A glycine on one helix of the target, an HD domain-containing protein from Candidatus Magasanikbacteria, left a gap among the side chains of a mostly helical site that mixed leucines and aromatic rings with acidic residues. The binder facing this site was a nanobody (VHH). All structures and binding changes described here were predicted by a computational model, not observed in an experiment.

Target sequence: MFPKEEKRTMLRKKAQCLIRMKNKVIALFAENSPAAHDIGHISRVVKWTRIIARSEYPQDEEIRFLSRMAGWPHDTGRTVSDENHWDYSGDILLDWFKEDSFLSSLSVQHKERILYAVVNHWNDEANDFPEAIILRDADKLDSFGEIGVKRLVEYHHGNEEKIMRGLRLHYQMKADLKTKTARSIMEQGNLFGPIKELQRNLLSSRIKKLKLT

Starting nanobody: QVQLVESGGGLVQPGGSLRLSCAASGFTLRYYNMGWFRQDPGKEREFVAALEIFSSSPAYADSVKGRFTISRDNAKNTLYLQMNNPKPEDTAVYYCARFRLFGNTLSASDVDYWGQGTQVTVSS

Predicted starting complex, target first:
Amino acid sequence: MFPKEEKRTMLRKKAQCLIRMKNKVIALFAENSPAAHDIGHISRVVKWTRIIARSEYPQDEEIRFLSRMAGWPHDTGRTVSDENHWDYSGDILLDWFKEDSFLSSLSVQHKERILYAVVNHWNDEANDFPEAIILRDADKLDSFGEIGVKRLVEYHHGNEEKIMRGLRLHYQMKADLKTKTARSIMEQGNLFGPIKELQRNLLSSRIKKLKLT
Amino acid sequence: QVQLVESGGGLVQPGGSLRLSCAASGFTLRYYNMGWFRQDPGKEREFVAALEIFSSSPAYADSVKGRFTISRDNAKNTLYLQMNNPKPEDTAVYYCARFRLFGNTLSASDVDYWGQGTQVTVSS
């Protein structure tokens, strides 16, 4: 096989693995779609992983591939439980690596990196590989902007007290962004603006309720 | 904070048995390559056994094959080394190990985290 043909064959195999992972996740979520952590959330996170990886590592197609591969399954464990969902996501991923012919054909190194990113996407200290950092930043970015506000309100069923408590996490998540690209997306897109507006509206609503009582 | 805490070491007679335990905290053990090494005073740490996430079977040093069994309990987040029919030459400090990703599980230089070790003494 000539070098160009070998490269094309490898790119085709990677594309098939991405399609397979995406389809497995879609099928899983068709049976059980957690509120605020649905297939739409996952699709947007995968898009962010590609954007961040391309900007931070423009010469490294491997990091882009691994970031997208980890993005698809990162929340699959929420179909089992929200608590410790990253471990359930890891267990589901291990089963897929064992049972699926395309996913099982990935190198051990690829499987280890994808698994690491998925099972540690809660853990800001797990920085052995760039795709783990990229996934966490991508996941955090989907908590901001107008989409992030809608997700927060939906998650708490409009309960203003619970939403107000949840906003503390958004300040932490903004502070915890690691990549220059994610920080630039936050600033240039004014993604924190809608969060501040929600907070202001909730405070104004609380003041009006106190005056009525 | 990743921590590995070994226990179960002690004195054992030849032909007896002993089970070493390694309680892991700060990470979920089943998602990492794990192993046991041992060390005589003044010598390098020697490979004993490993569990790899994507391998169908454990790896063992030739000197312990058929006598030692590595295993894990996922619910307890604990790694084990069952030592059956120990010999005086198995006397050593035994270390639980978590390998770096892509590490050679036969190599001590590819270990990210070590436990404090537990002494096993096989009486002569």

Residues were numbered sequentially along each chain, not by an antibody scheme. At the start, the nanobody's CDR1 loop lay around that glycine, target Gly90, while CDR2 reached target Phe97 and Leu115, and CDR3 met target Tyr116 and Phe129. Each variant carried one substitution and was compared with the design it was made from, the best so far, called the incumbent.

## Variant 1: F102G

F102G, in CDR3, came out ahead of the starting design in the prediction. The phenylalanine had rested against target Gln109, Arg113 and Phe129. Glycine gave up that packing but kept the backbone hydrogen bond to target Glu112. Lost contacts did not explain a gain, although glycine's flexibility may have let the loop settle more comfortably. This variant became the incumbent.

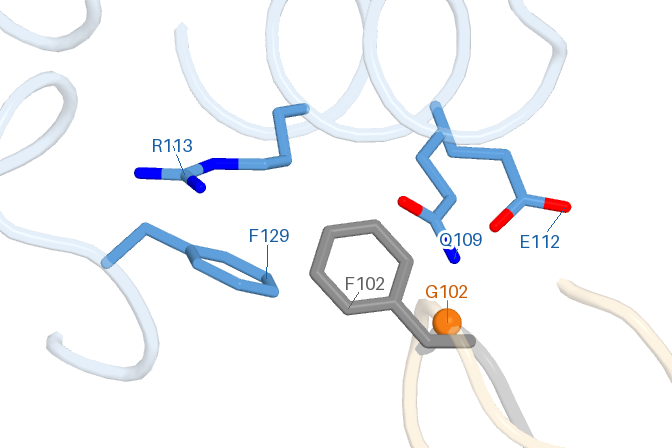
F102G beside target Gln109, Glu112, Arg113 and Phe129, with the old side chain in gray, the new residue in orange and target residues in blue. Only one of the repeated predictions is pictured each time, with dashes for its possible hydrogen bonds; only those that persist from model to model count as bonds in the text.

## Variant 2: Y32M

Predicted affinity was lower with Y32M in CDR1. Binder Tyr32 had lain against target Tyr116 and hydrogen-bonded to Asn120, whereas methionine, with neither ring nor hydroxyl, found no lasting contact. Binder Phe54 also lost touch with target Val108. Tyrosine was retained.

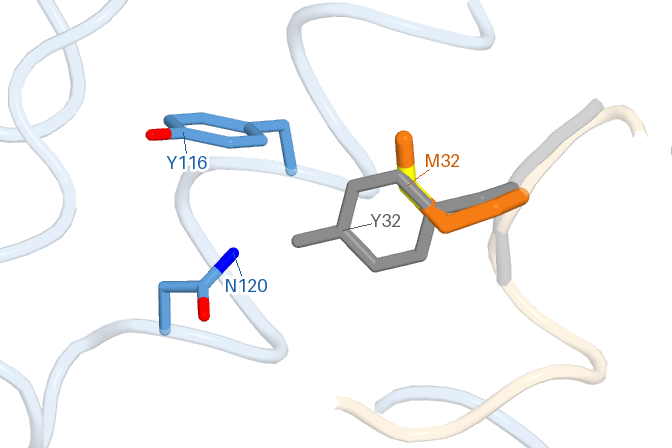
Y32M with target Tyr116 and Asn120.

## Variant 3: L101W

The CDR3 substitution L101W came out far behind in the prediction and was dropped. In the incumbent, leucine touched target Glu112, Tyr116 and Phe129. Tryptophan kept these and added Leu115, while binder Arg30 gained contact with target Leu94, and binder Asp112 no longer sat near the like charge of target Asp128. Against these apparent benefits, binder Tyr32 lost its hydrogen bond to target Asn120. The bulky indole may have fitted only by displacing its neighbours.

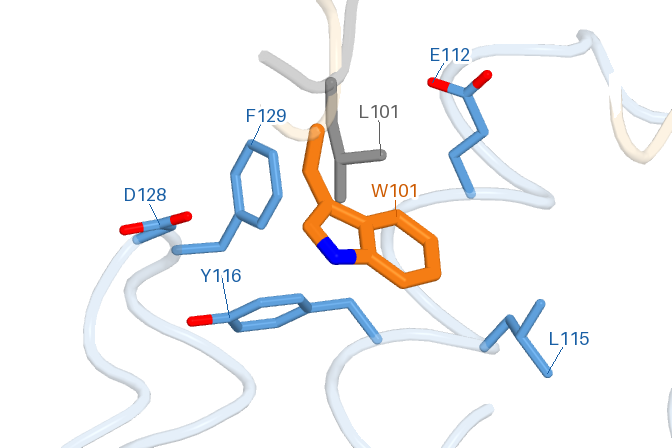
L101W among target Glu112, Leu115, Tyr116, Asp128 and Phe129.

## Variant 4: I53R

With I53R in CDR2, predicted affinity was far lower, and the incumbent stood. Isoleucine had made a hydrophobic contact with target Leu115. The arginine variant could not be placed reliably on the target, so its contacts were unknown. A long, charged side chain plausibly made a poor partner for the leucine.

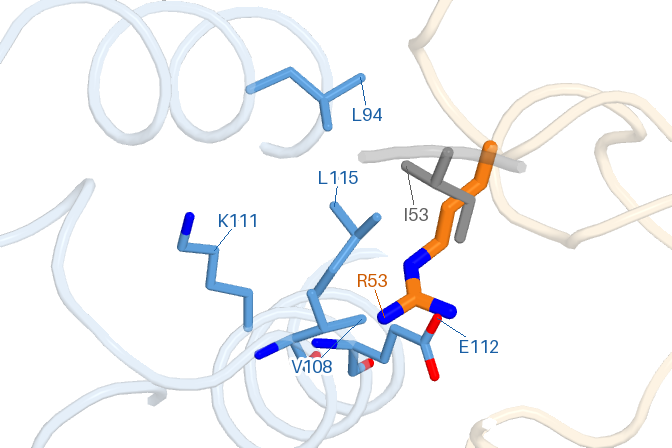
I53R laid onto the incumbent's pose, near target Leu94, Val108, Lys111, Glu112 and Leu115.

## Variant 5: Y32V

Y32V fell behind the incumbent in the prediction. Valine reproduced neither the tyrosine's packing against target Tyr116 nor its hydrogen bond to Asn120. Elsewhere, binder Leu101 lost contact with target Glu112, and binder Asp112 was no longer close to target Asp128. Taken with methionine, this suggested that hydrophobicity alone was not enough at position 32, and tyrosine stayed.

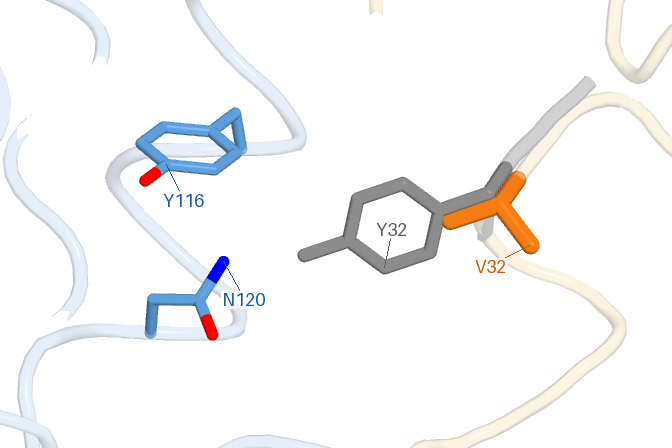
Y32V next to target Tyr116 and Asn120.

## Variant 6: S55R

S55R, in CDR2, left predicted affinity essentially unchanged. Neither serine nor arginine engaged the target consistently, which probably explained why so large a change in size and charge was tolerated. A hydrogen bond appeared between binder Asn104 and target Gln109 without evident benefit, and the substitution was not carried forward.

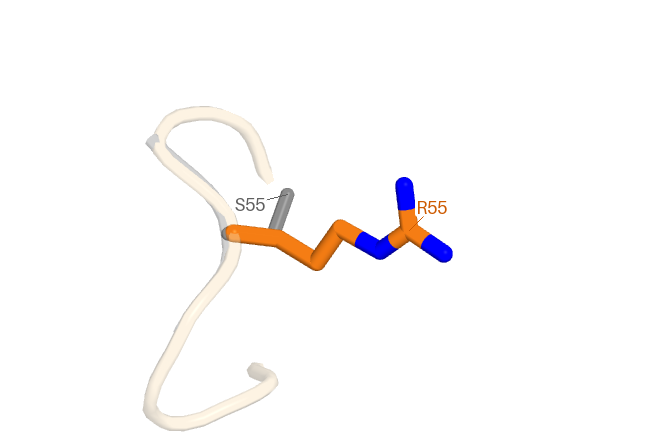
S55R, with no target residue near enough to be drawn.

## Variant 7: Y31S

Y31S, in CDR1, gave a far lower predicted affinity. The tyrosine had covered target Gly90, packed against Asp87, Leu94, Leu115 and Val119, and hydrogen-bonded to Asp91 and the backbone of Asp87. Serine managed only a hydrogen bond to the backbone of target Asp91.

The nanobody also shifted. Binder Thr28 now touched target Asp91, and binder Arg30 bonded to that residue's backbone and formed a salt bridge with target Asp95. However, binder Thr28, Tyr32 and Asn33 lost their respective hydrogen bonds to target Asp87, Asn120 and Glu112. The ring seemed to have held the whole loop in place, and the variant was discarded.

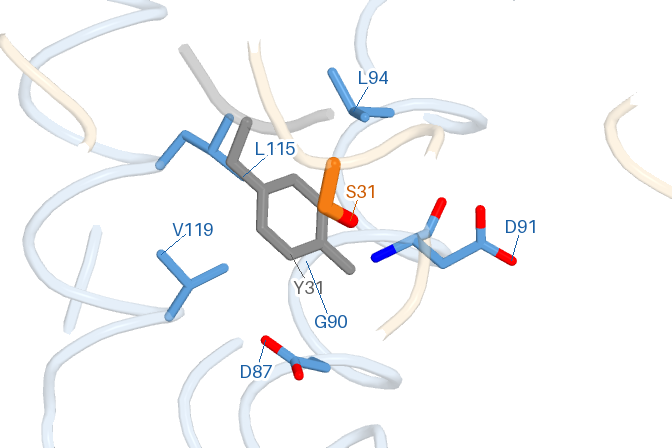
Y31S against target Asp87, Gly90, Asp91, Leu94, Leu115 and Val119.

## Variant 8: Y31F

Predicted affinity was higher with Y31F. Phenylalanine lacked the tyrosine's hydrogen bonds, yet it kept the packing against target Asp87, Gly90, Leu94, Leu115 and Val119 and now rested on Asp91 too. The ring therefore appeared to be the useful part. A buried hydroxyl has to give up its bonds to water, and here the replacement bonds may not have repaid that cost. Phe31 joined Gly102 in the incumbent.

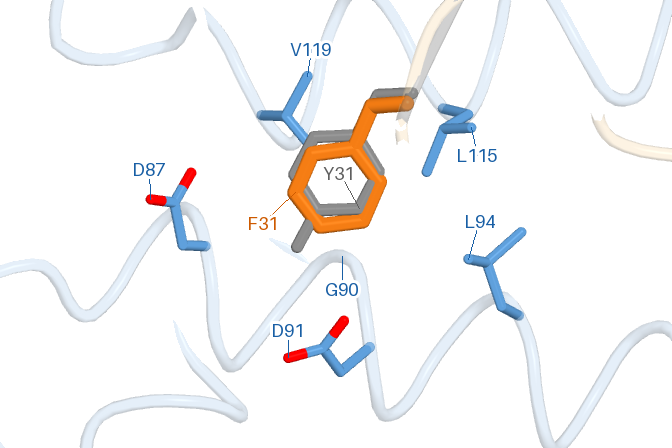
Y31F amid target Asp87, Gly90, Asp91, Leu94, Leu115 and Val119.

## Variant 9: L101V

In the prediction, L101V came out ahead. Valine preserved the leucine's contacts with target Glu112, Tyr116 and Phe129 and, despite being shorter, added Arg113. A compact, branched side chain may have let CDR3 sit closer to the helix, a reading consistent with the result for tryptophan. The incumbent now carried Phe31, Val101 and Gly102.

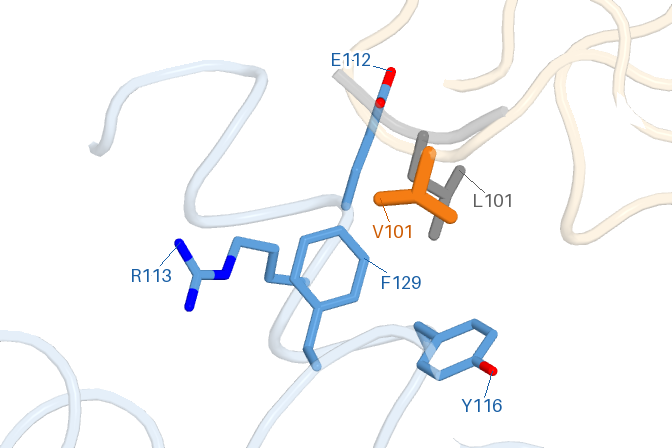
L101V with target Glu112, Arg113, Tyr116 and Phe129.

## Variant 10: I53A

I53A finished far behind in the prediction and was set aside. Alanine removed most of the side chain that had touched target Leu115, and no dependable binding arrangement emerged. Since alanine introduced neither charge nor bulk, the isoleucine's own nonpolar volume seemed to matter.

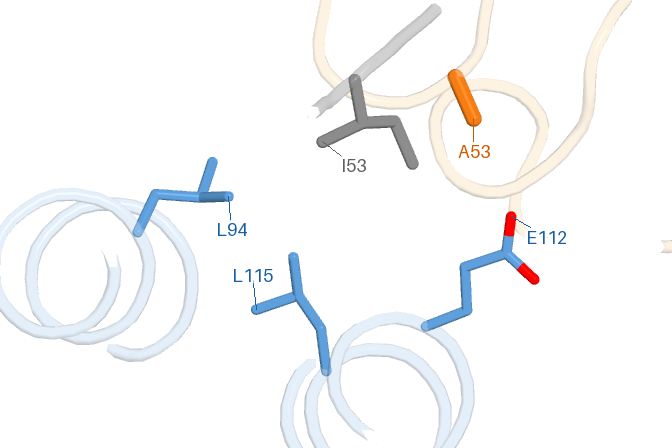
I53A near target Leu94, Glu112 and Leu115.

## Variant 11: I53K

For I53K, predicted affinity was far lower than the incumbent's. The model gave no trustworthy placement, so nothing could be said about what replaced the contact with target Leu115. Lysine's long hydrocarbon stem, tipped with a charge, was apparently no substitute for a branched hydrophobic group. Binder Ile53 remained, having mattered more than its modest contact suggested.

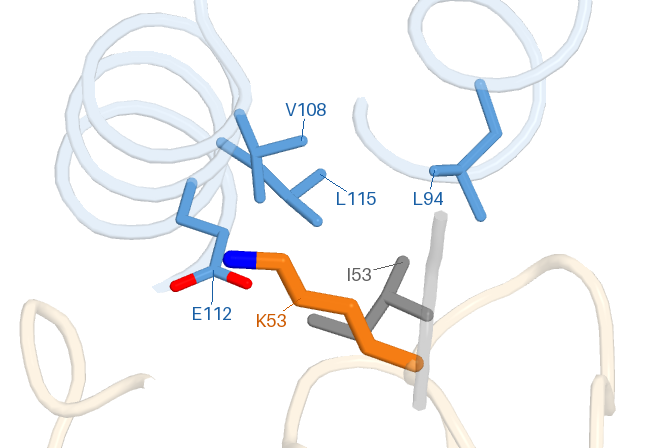
I53K overlaid on the incumbent's pose, with target Leu94, Val108, Glu112 and Leu115.

## Variant 12: R30L

The CDR1 substitution R30L put the design far behind in the prediction. Arginine had formed a salt bridge with target Asp91, and leucine instead leaned on target Leu94. The new hydrophobic contact seemed a poor exchange for charge pairing along this acidic stretch of helix. Arginine was kept.

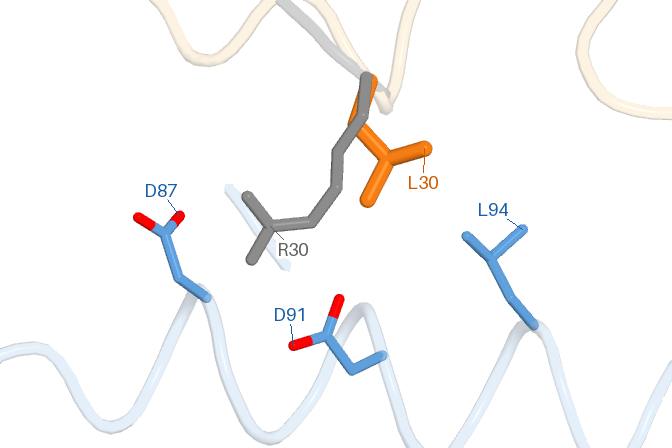
R30L beside target Asp87, Asp91 and Leu94.

## Variant 13: F31N

F31N made predicted affinity far lower. Where phenylalanine had spanned target Asp87, Gly90, Asp91, Leu94, Leu115 and Val119, asparagine reached only Val119. Like serine, it was probably too small and polar to fill the space over the glycine and cover the surrounding hydrophobic residues. The incumbent kept Phe31.

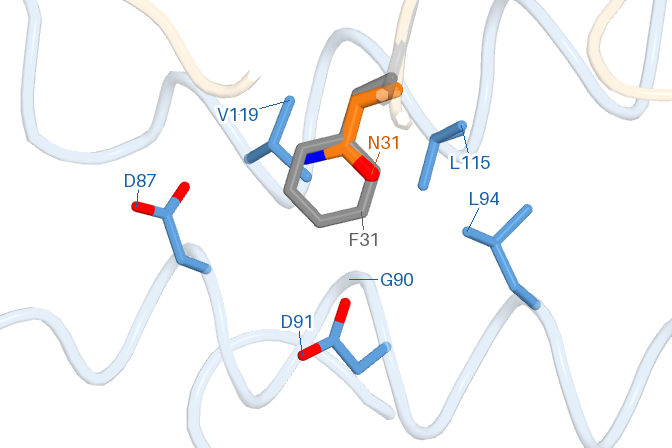
F31N facing target Asp87, Gly90, Asp91, Leu94, Leu115 and Val119.

## Variant 14: A108P

A108P, in CDR3, came out about level in the prediction. Neither alanine nor proline made persistent contact with the target. Proline restricts the backbone, but any stiffening here brought no apparent advantage, and the incumbent was unchanged.

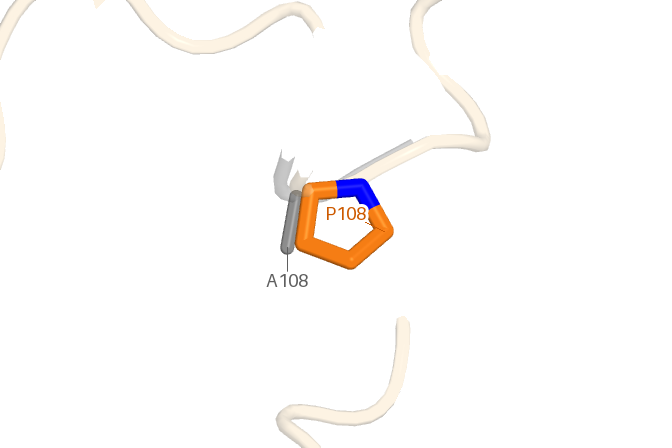
A108P, with no target residue within drawing range.

## Variant 15: V101K

With V101K, predicted affinity was lower, so valine stayed. Lysine still lay against target Tyr116 and Phe129 but lost the valine's contacts with Glu112 and Arg113, and binder Ile53 parted from target Leu115. No salt bridge to target Glu112 formed. Compact shape appeared to count for more here than an opposite charge nearby.

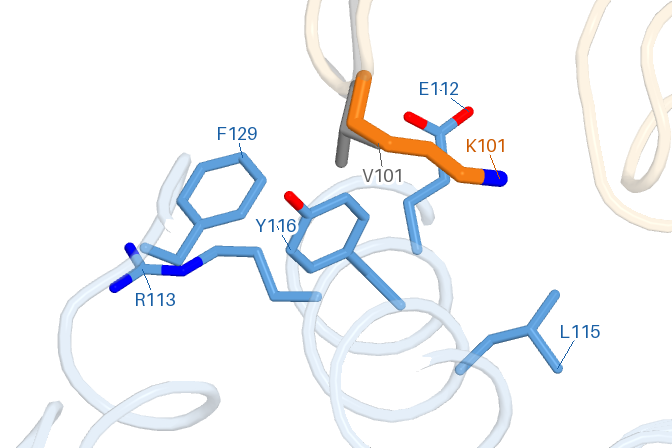
V101K among target Glu112, Arg113, Leu115, Tyr116 and Phe129.

## Variant 16: F54Y

F54Y, in CDR2, came out behind in the prediction and was not adopted. Phenylalanine had nestled among target Leu94, Phe97, Val108, Lys111 and Glu112. Tyrosine gained a hydrogen bond to the backbone of Lys111 but lost Val108. Accommodating the hydroxyl may have moved the ring off its preferred seat in a largely nonpolar pocket.

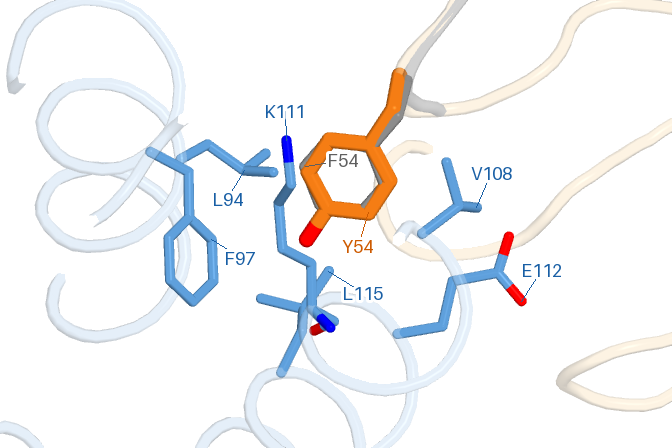
F54Y with target Leu94, Phe97, Val108, Lys111, Glu112 and Leu115.

## Variant 17: F54E

Predicted affinity was lower for F54E. Glutamate touched target Lys111 and formed a salt bridge with it, but gave up the ring's contacts with Leu94, Phe97, Val108 and Glu112. Binder Ile53 picked up target Leu94 and Glu112, perhaps softening the loss. The charge pair apparently could not replace broad hydrophobic packing, and Phe54 was retained.

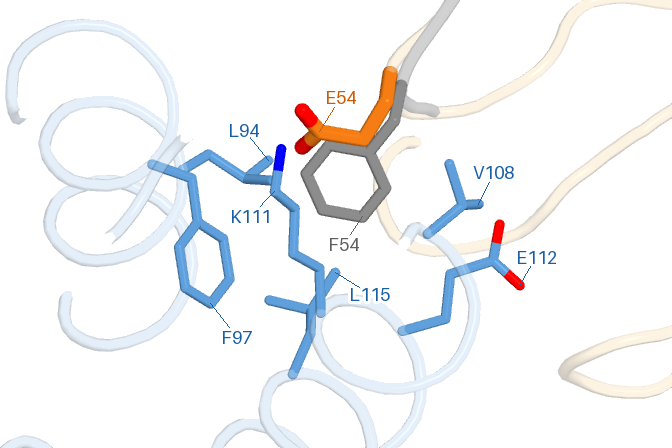
F54E amid target Leu94, Phe97, Val108, Lys111, Glu112 and Leu115.

## Variant 18: T28Y

T28Y, in CDR1, ended behind the incumbent in the prediction. Threonine had both touched target Asp87 and hydrogen-bonded to it, while tyrosine kept only the packing. Its hydroxyl, much farther from the backbone, was presumably out of position for the bond. Threonine stayed.

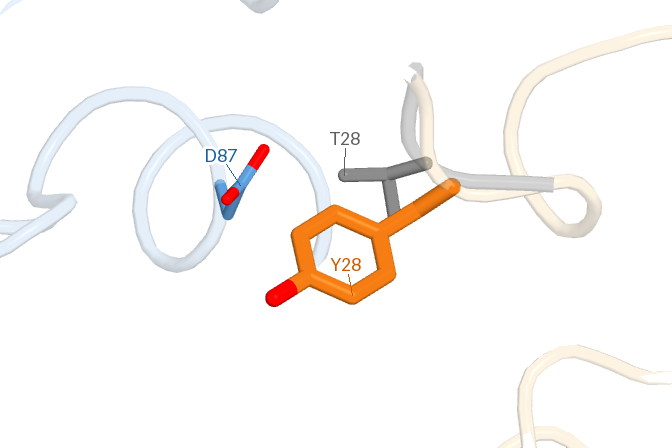
T28Y beside target Asp87.

## What the predictions favored

The best design overall was Y31F/L101V/F102G. Its predicted affinity was far higher than that of the starting nanobody, and its interface was modelled with confidence.

Final nanobody: QVQLVESGGGLVQPGGSLRLSCAASGFTLRFYNMGWFRQDPGKEREFVAALEIFSSSPAYADSVKGRFTISRDNAKNTLYLQMNNPKPEDTAVYYCARFRVGGNTLSASDVDYWGQGTQVTVSS

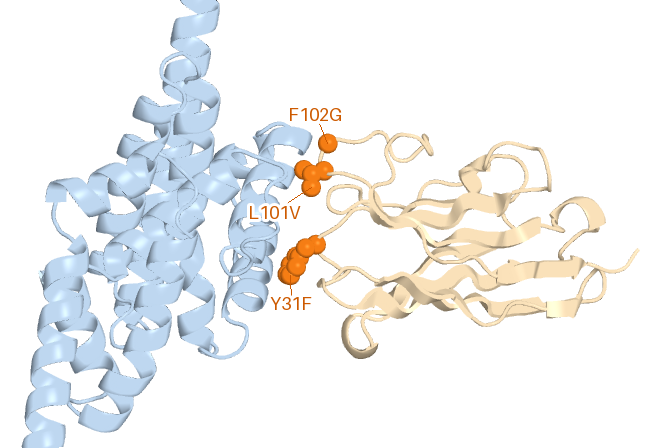
The whole final complex, with the target in pale blue, the binder in pale orange and the Y31F/L101V/F102G positions as orange spheres.

The predictions favored a hydrophobic centre on the binder: phenylalanine at 31 over target Gly90 and its neighbours, isoleucine at 53 against target Leu115, and phenylalanine at 54 among target Leu94, Phe97 and Val108. In CDR3 they favored small residues, with valine at 101 against target Tyr116 and Phe129, and glycine at 102 bonding to target Glu112 through its backbone.

Around that centre, they favored polar side chains matched to particular partners: binder Thr28 with target Asp87, binder Arg30 with target Asp91, and binder Tyr32 with target Tyr116 and Asn120. Binder Asn33 also hydrogen-bonded to target Glu112, and binder Asp112 remained near the like-charged target Asp128, but neither position was varied. The substitutions tried at binder positions 55 and 108 made little difference.

The choices to avoid, on these predictions, were small polar residues at 31, alanine or a positive charge at 53, glutamate at 54, bulky or long charged side chains at 101, and replacements that broke the polar contacts at 28, 30 or 32. At both 31 and 54, a plain phenyl ring was favored over tyrosine, even though tyrosine offered extra hydrogen bonding.